# Varying a nanobody against L-ornithine N(alpha)-acyltransferase

The target is L-ornithine N(alpha)-acyltransferase from Rhodospirillales, possibly a single domain of it: MSEAGFGELRSGNLGVRVATTAEEVDAAQALRYRIFYGEMGAHADPATTAAERDRDAFDAVADHLLVVDHNLGDGPEGVVATYRLIREEAAARVGGFYSASEYDIAPLLAQGRVLELGRSCVDAQYRNRAAMQLLWSGIAAYVSVHGIDLMFGCASLPGTDLDALALQLSYLHSFHLAPEPMRPRAIPERFVAMDRMAPDSIDQRQALAELAPLVKGYLRLGGFVGDGAVVDTQFNTTDVCIVVKTDLVTQKYSRHYERHRSGAHE

The starting binder is a nanobody (VHH): QLQLVESGGGLVQAGGSLRLSCTASGSYYTMGWFRQGPGKEREFVAVILVSGGSTYYVDSVKGRFTISRDNAKNTLYLQMNSLKSEDTAVYYCAAGTYGRPPGKMYWGKGTRVTVSS

Here is the predicted structure of the unmutated complex.
Amino acid sequence: MSEAGFGELRSGNLGVRVATTAEEVDAAQALRYRIFYGEMGAHADPATTAAERDRDAFDAVADHLLVVDHNLGDGPEGVVATYRLIREEAAARVGGFYSASEYDIAPLLAQGRVLELGRSCVDAQYRNRAAMQLLWSGIAAYVSVHGIDLMFGCASLPGTDLDALALQLSYLHSFHLAPEPMRPRAIPERFVAMDRMAPDSIDQRQALAELAPLVKGYLRLGGFVGDGAVVDTQFNTTDVCIVVKTDLVTQKYSRHYERHRSGAHE
Amino acid sequence: QLQLVESGGGLVQAGGSLRLSCTASGSYYTMGWFRQGPGKEREFVAVILVSGGSTYYVDSVKGRFTISRDNAKNTLYLQMNSLKSEDTAVYYCAAGTYGRPPGKMYWGKGTRVTVSS
């Protein structure tokens, strides 16, 4: 069994697995560059532009979950989606989690074994139900193999205009705030208040309709948000900290993909 | 001001034991030991999280090395047992402060460990 522990899960021509070569990590970094800087308007420095890669110090210690379209190729040429997965032992090797630059995550560390999710991106042609379900099945398998009790990470809302985001931020804060014992808080120098509307003035249906699919997905898994948002002008986003306990994720996605993996007639 | 001071290195025969110490100033999220063998890049050895006390080791030292911390003395220890020649390296104490900037570690000057056969 590989260091990642679950091999590859298949759905049609798509597979989900952990990267096993430097070339596959490079392909994930290239996809991240195209999506974050090309599509979403992040501001690259000259070194990033020259490399055409989104890279940082965490990449060397992380596991990189990939969705591969085997019609395009079985290796780096087939990479169409990625998530960066950082366990606590890996984060410790580089001085802490990436999210710690935005959030005080100490309350989360008391909850058991944690996993940081980040740098998620999906090629535009693969933003569909089948690819997303496969990606989440890969995350569930990873979580199961490594005994992860809680996932967390910075989830990005597009844009930095807090007035335009007021409904979404207020909705998340009023109705999905993490319980105090497991509540990360944006660090003081970056803190932006999320409670920008009175709770009884929040149109919850409209707020939910405006949320990005990734954020809605976390909420459907029983996810919570931390206290405060962080404006990231480099990436042109407003970040919230998502927290998800893994028991429901493992149950939901493991049973679905166990049926598919063990046989089509089931 | 962030300072890390290692001690306890020396010459030891294979199969022997040695205890490294690192005294730190300030507060840290994590503290740990890294090592750099002759002609090699610096590699991770062991780390302890200040909150909760969870410990992690590189596979090659599991069962032989034990990392611990004395909070009262703000001192990190590495107990090294059953030493092998491949453990010969300069050992560095390191500390992380929640990654500001992300991925930033603070380092001591190192203490040399030589394991003779």

Residues are numbered sequentially along each chain, not by an antibody scheme. Every structure and change in binding described here comes from calculation, not experiment.

The site centers on the target's E88–V94 helix and the G95–F97 loop after it. Binder residues F34, F44, V47, L49, Y56 and M105 lie along the helix, while Y29, Y98 and G99 meet the loop. Each candidate is built from and compared with the template, the best design so far, which is initially the starting nanobody.

## Y56R/Y98W

Binder Y56 hydrogen-bonds to target E88 and rests against E88 and E89. Binder Y98 touches target A100 and forms a backbone hydrogen bond with G95. Y56R/Y98W is predicted to weaken binding greatly, and no reliable bound structure emerges. Arginine might seem suited to two glutamates, but it may not replace the ring's fit. The bulkier tryptophan could also be responsible.

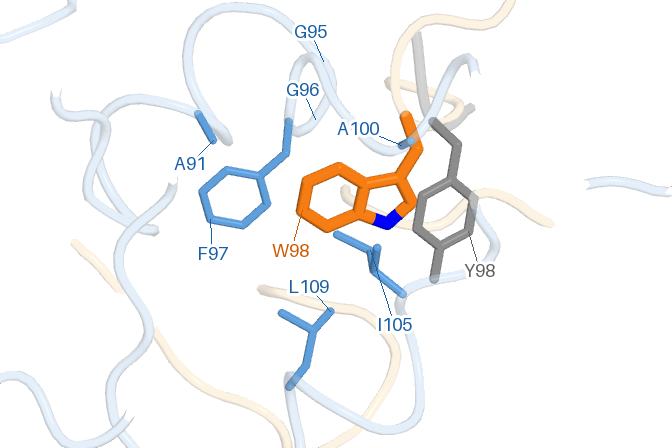
Y98W is laid onto the template's pose near target G95 and A100, with the old side chain gray, the new one orange and target residues blue. In every panel, a dashed line is a polar contact in that particular model; the discussion ignores those that don't recur across predictions.

## G103F

Binder G103 only grazes target A57, F58 and V94, and G103F gives it an aromatic ring. Predicted affinity decreases sharply, and the nanobody's placement becomes uncertain. There may be no room for a ring, or the binder loop may need a backbone shape that glycine adopts most easily.

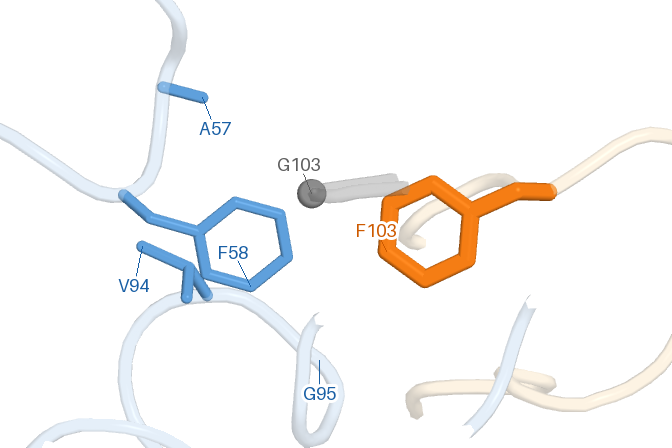
G103F is overlaid on the template's pose beside target A57, F58 and V94.

## G103Y

G103Y replaces the same glycine, near target F58, with a ring bearing a hydroxyl. The calculation strongly disfavors it and yields no dependable complex. The similar results for both rings suggest a problem of bulk or backbone shape rather than polarity.

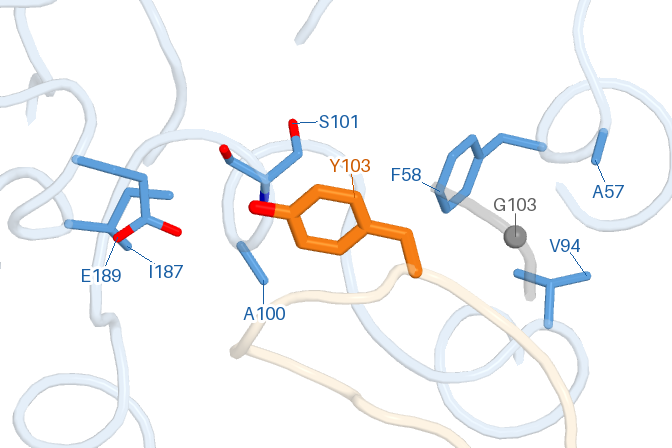
G103Y is overlaid on the template's pose near target F58, V94 and S101.

## Y29E/G96K

Binder Y29 lies against target G96 and L109, while binder G96 brushes target G95. Y29E/G96K puts a charge at both positions. Predicted affinity decreases steeply, with no trustworthy pose to inspect. Glutamate is probably a poor partner for leucine, and lysine may strain the binder loop, but the effects cannot be separated.

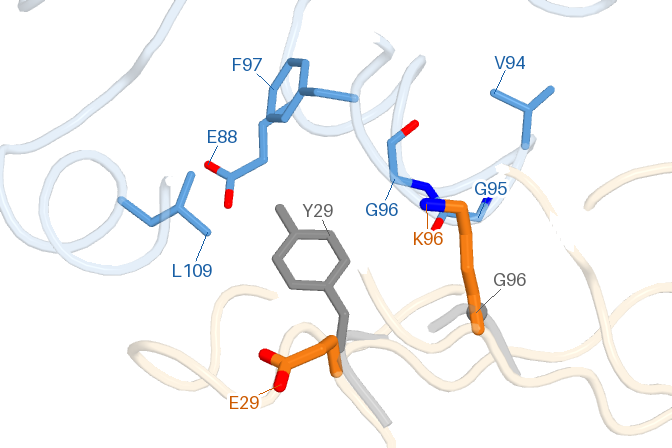
Y29E/G96K is placed on the template's pose near target G95, G96 and L109.

## Y98G

Y98G removes the binder ring that touches target A100, at a residue whose backbone bonds to target G95. Predicted affinity is essentially unchanged, and the template keeps its tyrosine. Glycine loses the A100 contact but retains the hydrogen bond, suggesting that the ring contributes little in this template.

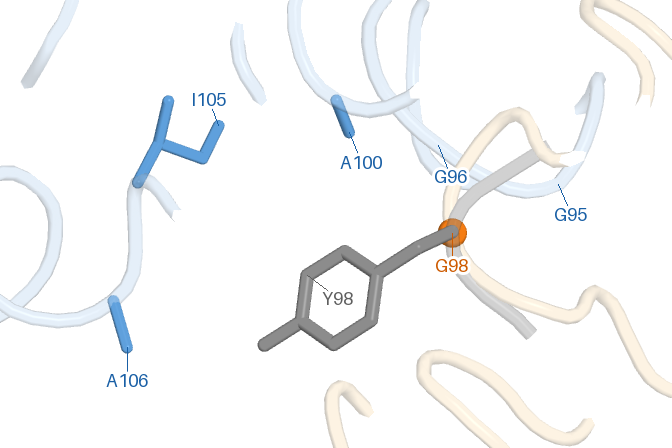
Y98G is shown with target G95, A100 and I105.

## L49R/M105Q

Binder L49 contacts target E88, and binder M105 covers target V94 and G95. L49R/M105Q is predicted to weaken binding substantially, and the complex cannot be modelled with confidence. Both mutations exchange a nonpolar side chain for a polar one, so lost hydrophobic packing at either position is a plausible cause.

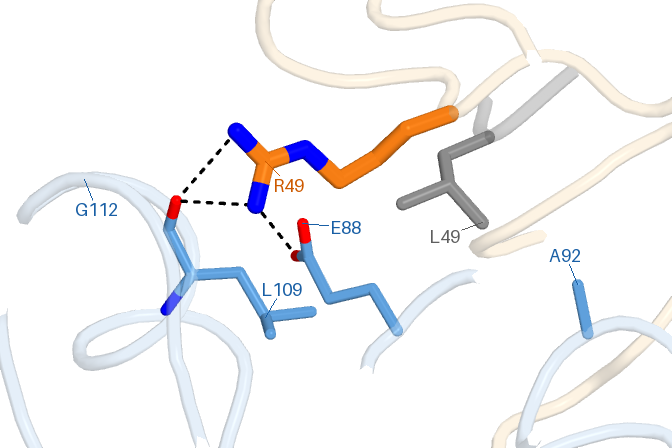
L49R is shown with target E88, A92 and L109.

## Y98I/M105E

Y98I/M105E replaces the binder ring beside target A100 with a branched chain, and the methionine on target V94 and G95 with an acid. This candidate is heavily disfavored by the calculation and has no settled pose. A charge against valine is likely costly, though this pair alone cannot clear the isoleucine.

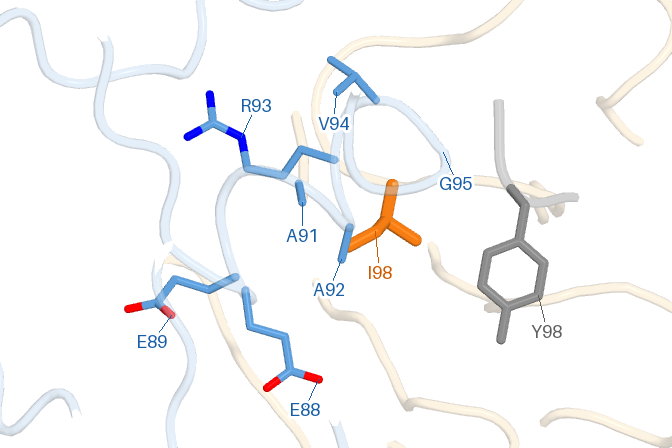
Y98I is laid onto the template's pose, with target A92, V94 and G95 drawn.

## Y98W/R100N

Binder R100 leans on target I187 and forms a salt bridge with E189, while binder Y98 meets target G95 and A100. With Y98W/R100N, predicted affinity decreases greatly, and the new contacts are uncertain. Neutral asparagine cannot keep a salt bridge, but Y98W appears in an earlier disfavored pair too, so either could be the cause.

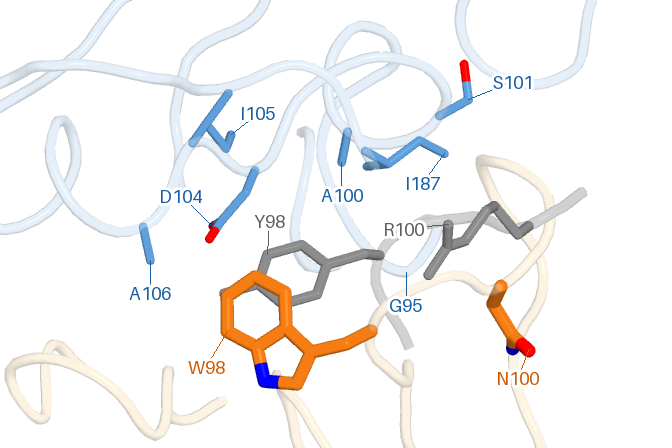
Y98W/R100N is overlaid on the template's pose near target G95, A100 and I187.

## T30F/M105V

T30F/M105V enlarges a binder threonine that scarcely reaches target A92 and G95, and shortens the methionine on target V94 and G95. The pair is predicted to weaken binding and gives no reliable pose. Valine may fall short of the surface that methionine covers, or phenylalanine may crowd its neighbors.

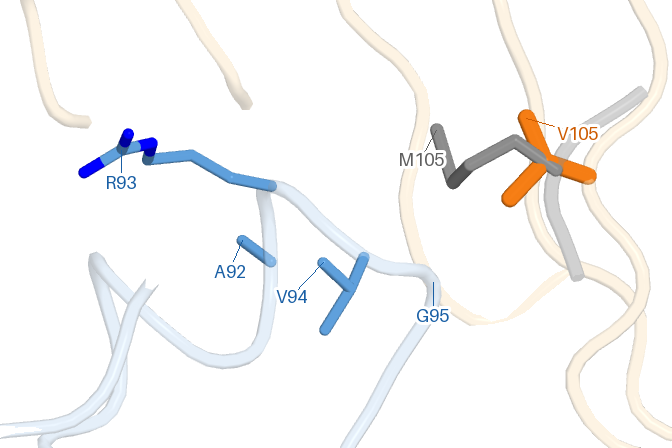
M105V is placed on the template's pose beside target V94 and G95.

## L49R/T97S

Binder L49 rests on target E88, and binder T97 makes only glancing contact with target G95. L49R/T97S is strongly disfavored by the calculation, leaving the binding geometry unresolved. Because T97S is conservative and both pairs containing L49R fare poorly, suspicion falls on the arginine, although it is not tested alone. A nearby opposite charge does not guarantee a useful salt bridge.

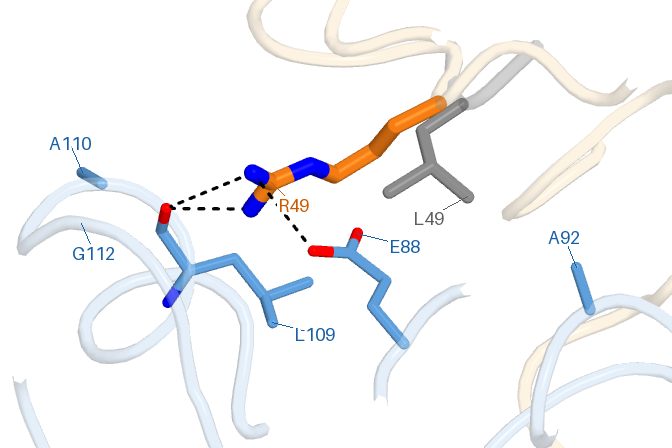
L49R appears with target E88, A92, L109 and A110.

## M105E

M105E alone puts a carboxylate where the binder's methionine meets target V94 and G95. Predicted affinity decreases sharply, and no convincing complex results. This mutation is therefore enough to account for the Y98I/M105E outcome. Glutamate would probably have to shed water here without gaining a compensating partner.

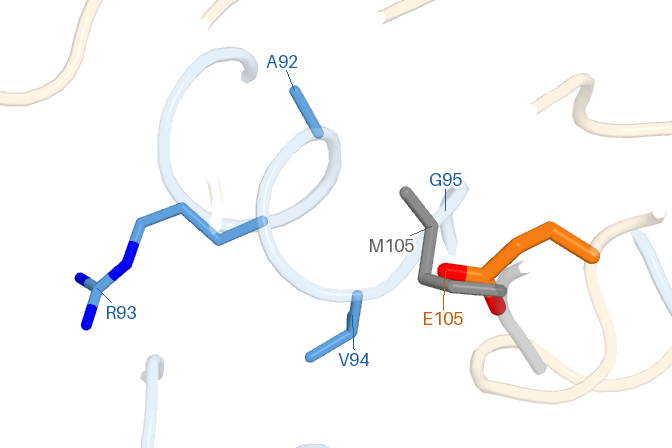
M105E is shown with target R93, V94 and G95.

## M105Y

M105Y offers the same target patch, V94 and G95, an aromatic ring in place of methionine. It is predicted to weaken binding, though less severely than glutamate, and its pose is uncertain. The position seems to prefer a side chain that is flexible as well as nonpolar.

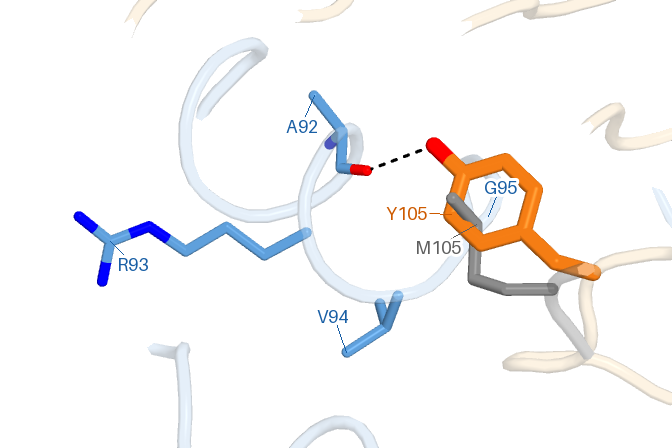
M105Y is shown beside target R93, V94 and G95.

## P102Y

Binder P102 sits against target F58 and S101, and P102Y trades its compact ring for a larger aromatic one. The calculation disfavors the change and cannot place the nanobody reliably. Proline may both fit this surface and hold the binder loop in shape. The template is still the starting nanobody.

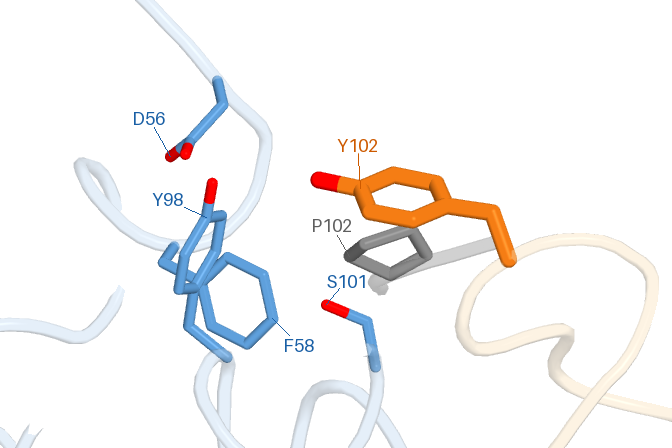
P102Y is overlaid on the template's pose near target F58, Y98 and S101.

## S54R

Binder S54 has no consistent contact with the target, and S54R substitutes a long, positively charged side chain. Predicted affinity increases greatly, and this candidate becomes the template.

R54 forms a salt bridge with target E88, hydrogen-bonds to the backbone of L109 and G112, and lies against G112 and R113. Elsewhere, binder Y29 gains a hydrogen bond to the target's F97 backbone and a contact with A100, and binder S51 bonds to the target's A106 backbone. Binder Y98 and G99 lose their backbone bonds to target G95, and binder R100 leaves target I187.

Arginine probably helps by reaching partners that serine cannot, with a guanidinium group able to engage an acid and backbone carbonyls together. Unlike the arginines tried at binder positions 49 and 56, it also replaces a side chain with no steady contact to lose.

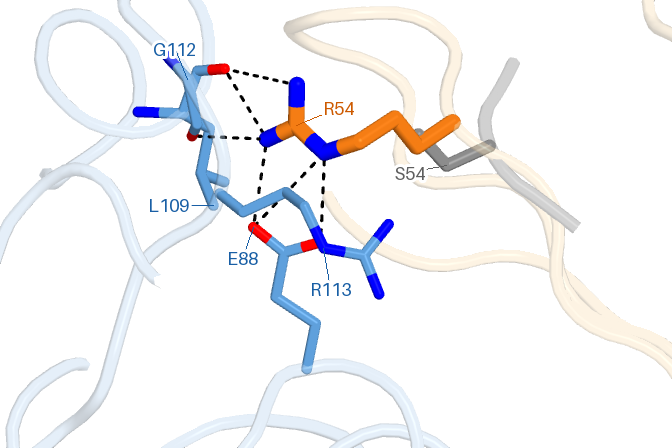
S54R is shown with target E88, L109, G112 and R113.

## L49Y/S51A

In the new template, binder L49 touches target E88, while binder S51 contacts target A106 and L109 and bonds to the A106 backbone. L49Y/S51A is predicted to strengthen binding, and both mutations join S54R in the template.

Y49 hydrogen-bonds to the backbone of target E88 and A92 and nestles against E88, F97 and L109. A51 keeps the serine's packing without its hydrogen bond. Binder Y29 picks up target L109, and binder F44 picks up target A92. Binder Y98 gains target I105 while losing its Y103 contact and D104 hydrogen bond, and binder R100 no longer sits near the like charge of target R190.

Tyrosine plausibly suits this partly polar, partly hydrophobic spot better than leucine or arginine does. The mutations arrive together, however, so neither can take sole credit.

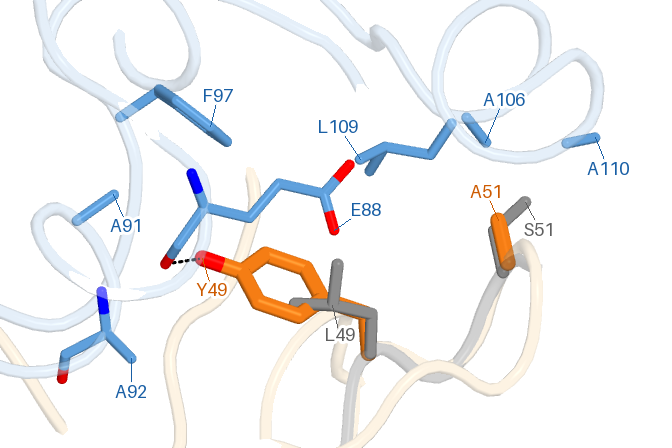
L49Y/S51A is shown with target E88, A92, F97, A106 and L109.

## V47F/G52F

Binder V47 rests on target A92, and binder G52 just skims target L109 and A110. V47F/G52F places a ring at each position. Predicted affinity decreases, so the template is kept.

F47 contacts target A92 and G95, F52 contacts target L109 and A110, and binder Y98 regains target Y103. However, binder Y29 and Y49 both lose target L109, and binder A51 loses target A106. The added bulk may displace packing that is worth more than what it supplies.

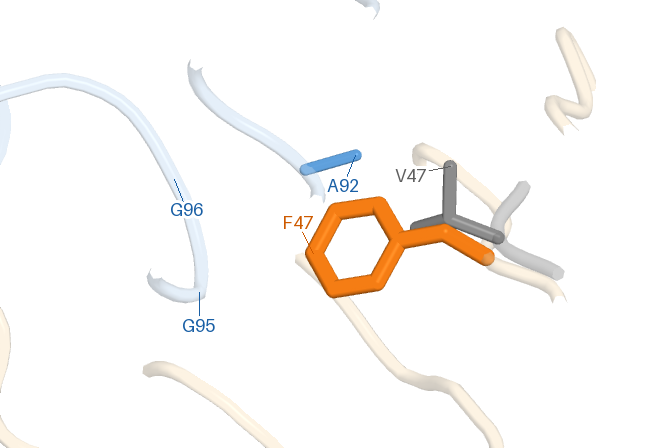
V47F is shown with target A92, G95 and G96.

## The resulting design

The highest-ranked variant, S54R/L49Y/S51A, has a confidently modelled interface and is predicted to bind much more strongly than the start: QLQLVESGGGLVQAGGSLRLSCTASGSYYTMGWFRQGPGKEREFVAVIYVAGGRTYYVDSVKGRFTISRDNAKNTLYLQMNSLKSEDTAVYYCAAGTYGRPPGKMYWGKGTRVTVSS

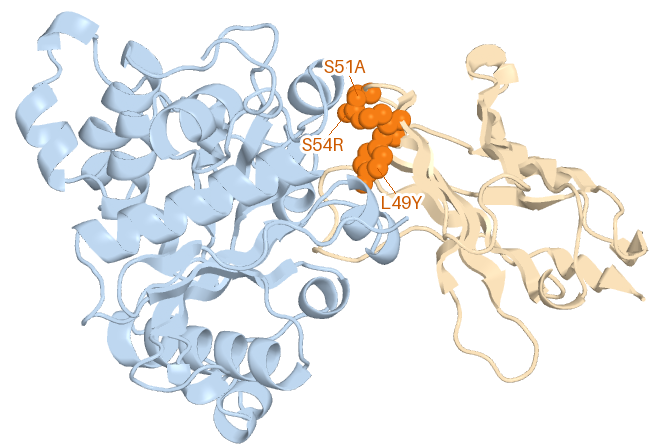
The whole final complex shows the target in pale blue and the binder in pale orange, with side chains that differ from the start as orange spheres.

## What this target wants from a binder

The predictions favor surrounding target E88 with binder R54, Y49 and Y56. The clearest evidence is for a long cationic side chain at position 54, which also reaches the target backbone at L109 and G112. Tyrosine at 49 is favored together with a small alanine at 51, and both join binder Y29 around target L109.

Along the target's A92–G95 stretch, the favored design keeps nonpolar binder residues: F34, F44, V47 and a flexible methionine at 105. Near target F58, the calculation prefers the binder's compact P102 and G103. The ring at binder position 98 appears dispensable, at least in the starting design.

The predictions argue against an acid at binder position 105 and aromatic rings at 102, 103 or 105. More tentatively, because the evidence comes from pairs, they discourage arginine at 49 or 56, charges at 29 and 96, and added bulk at 47 and 52. Overall, they favor reaching unused target groups while preserving the hydrophobic packing already in place.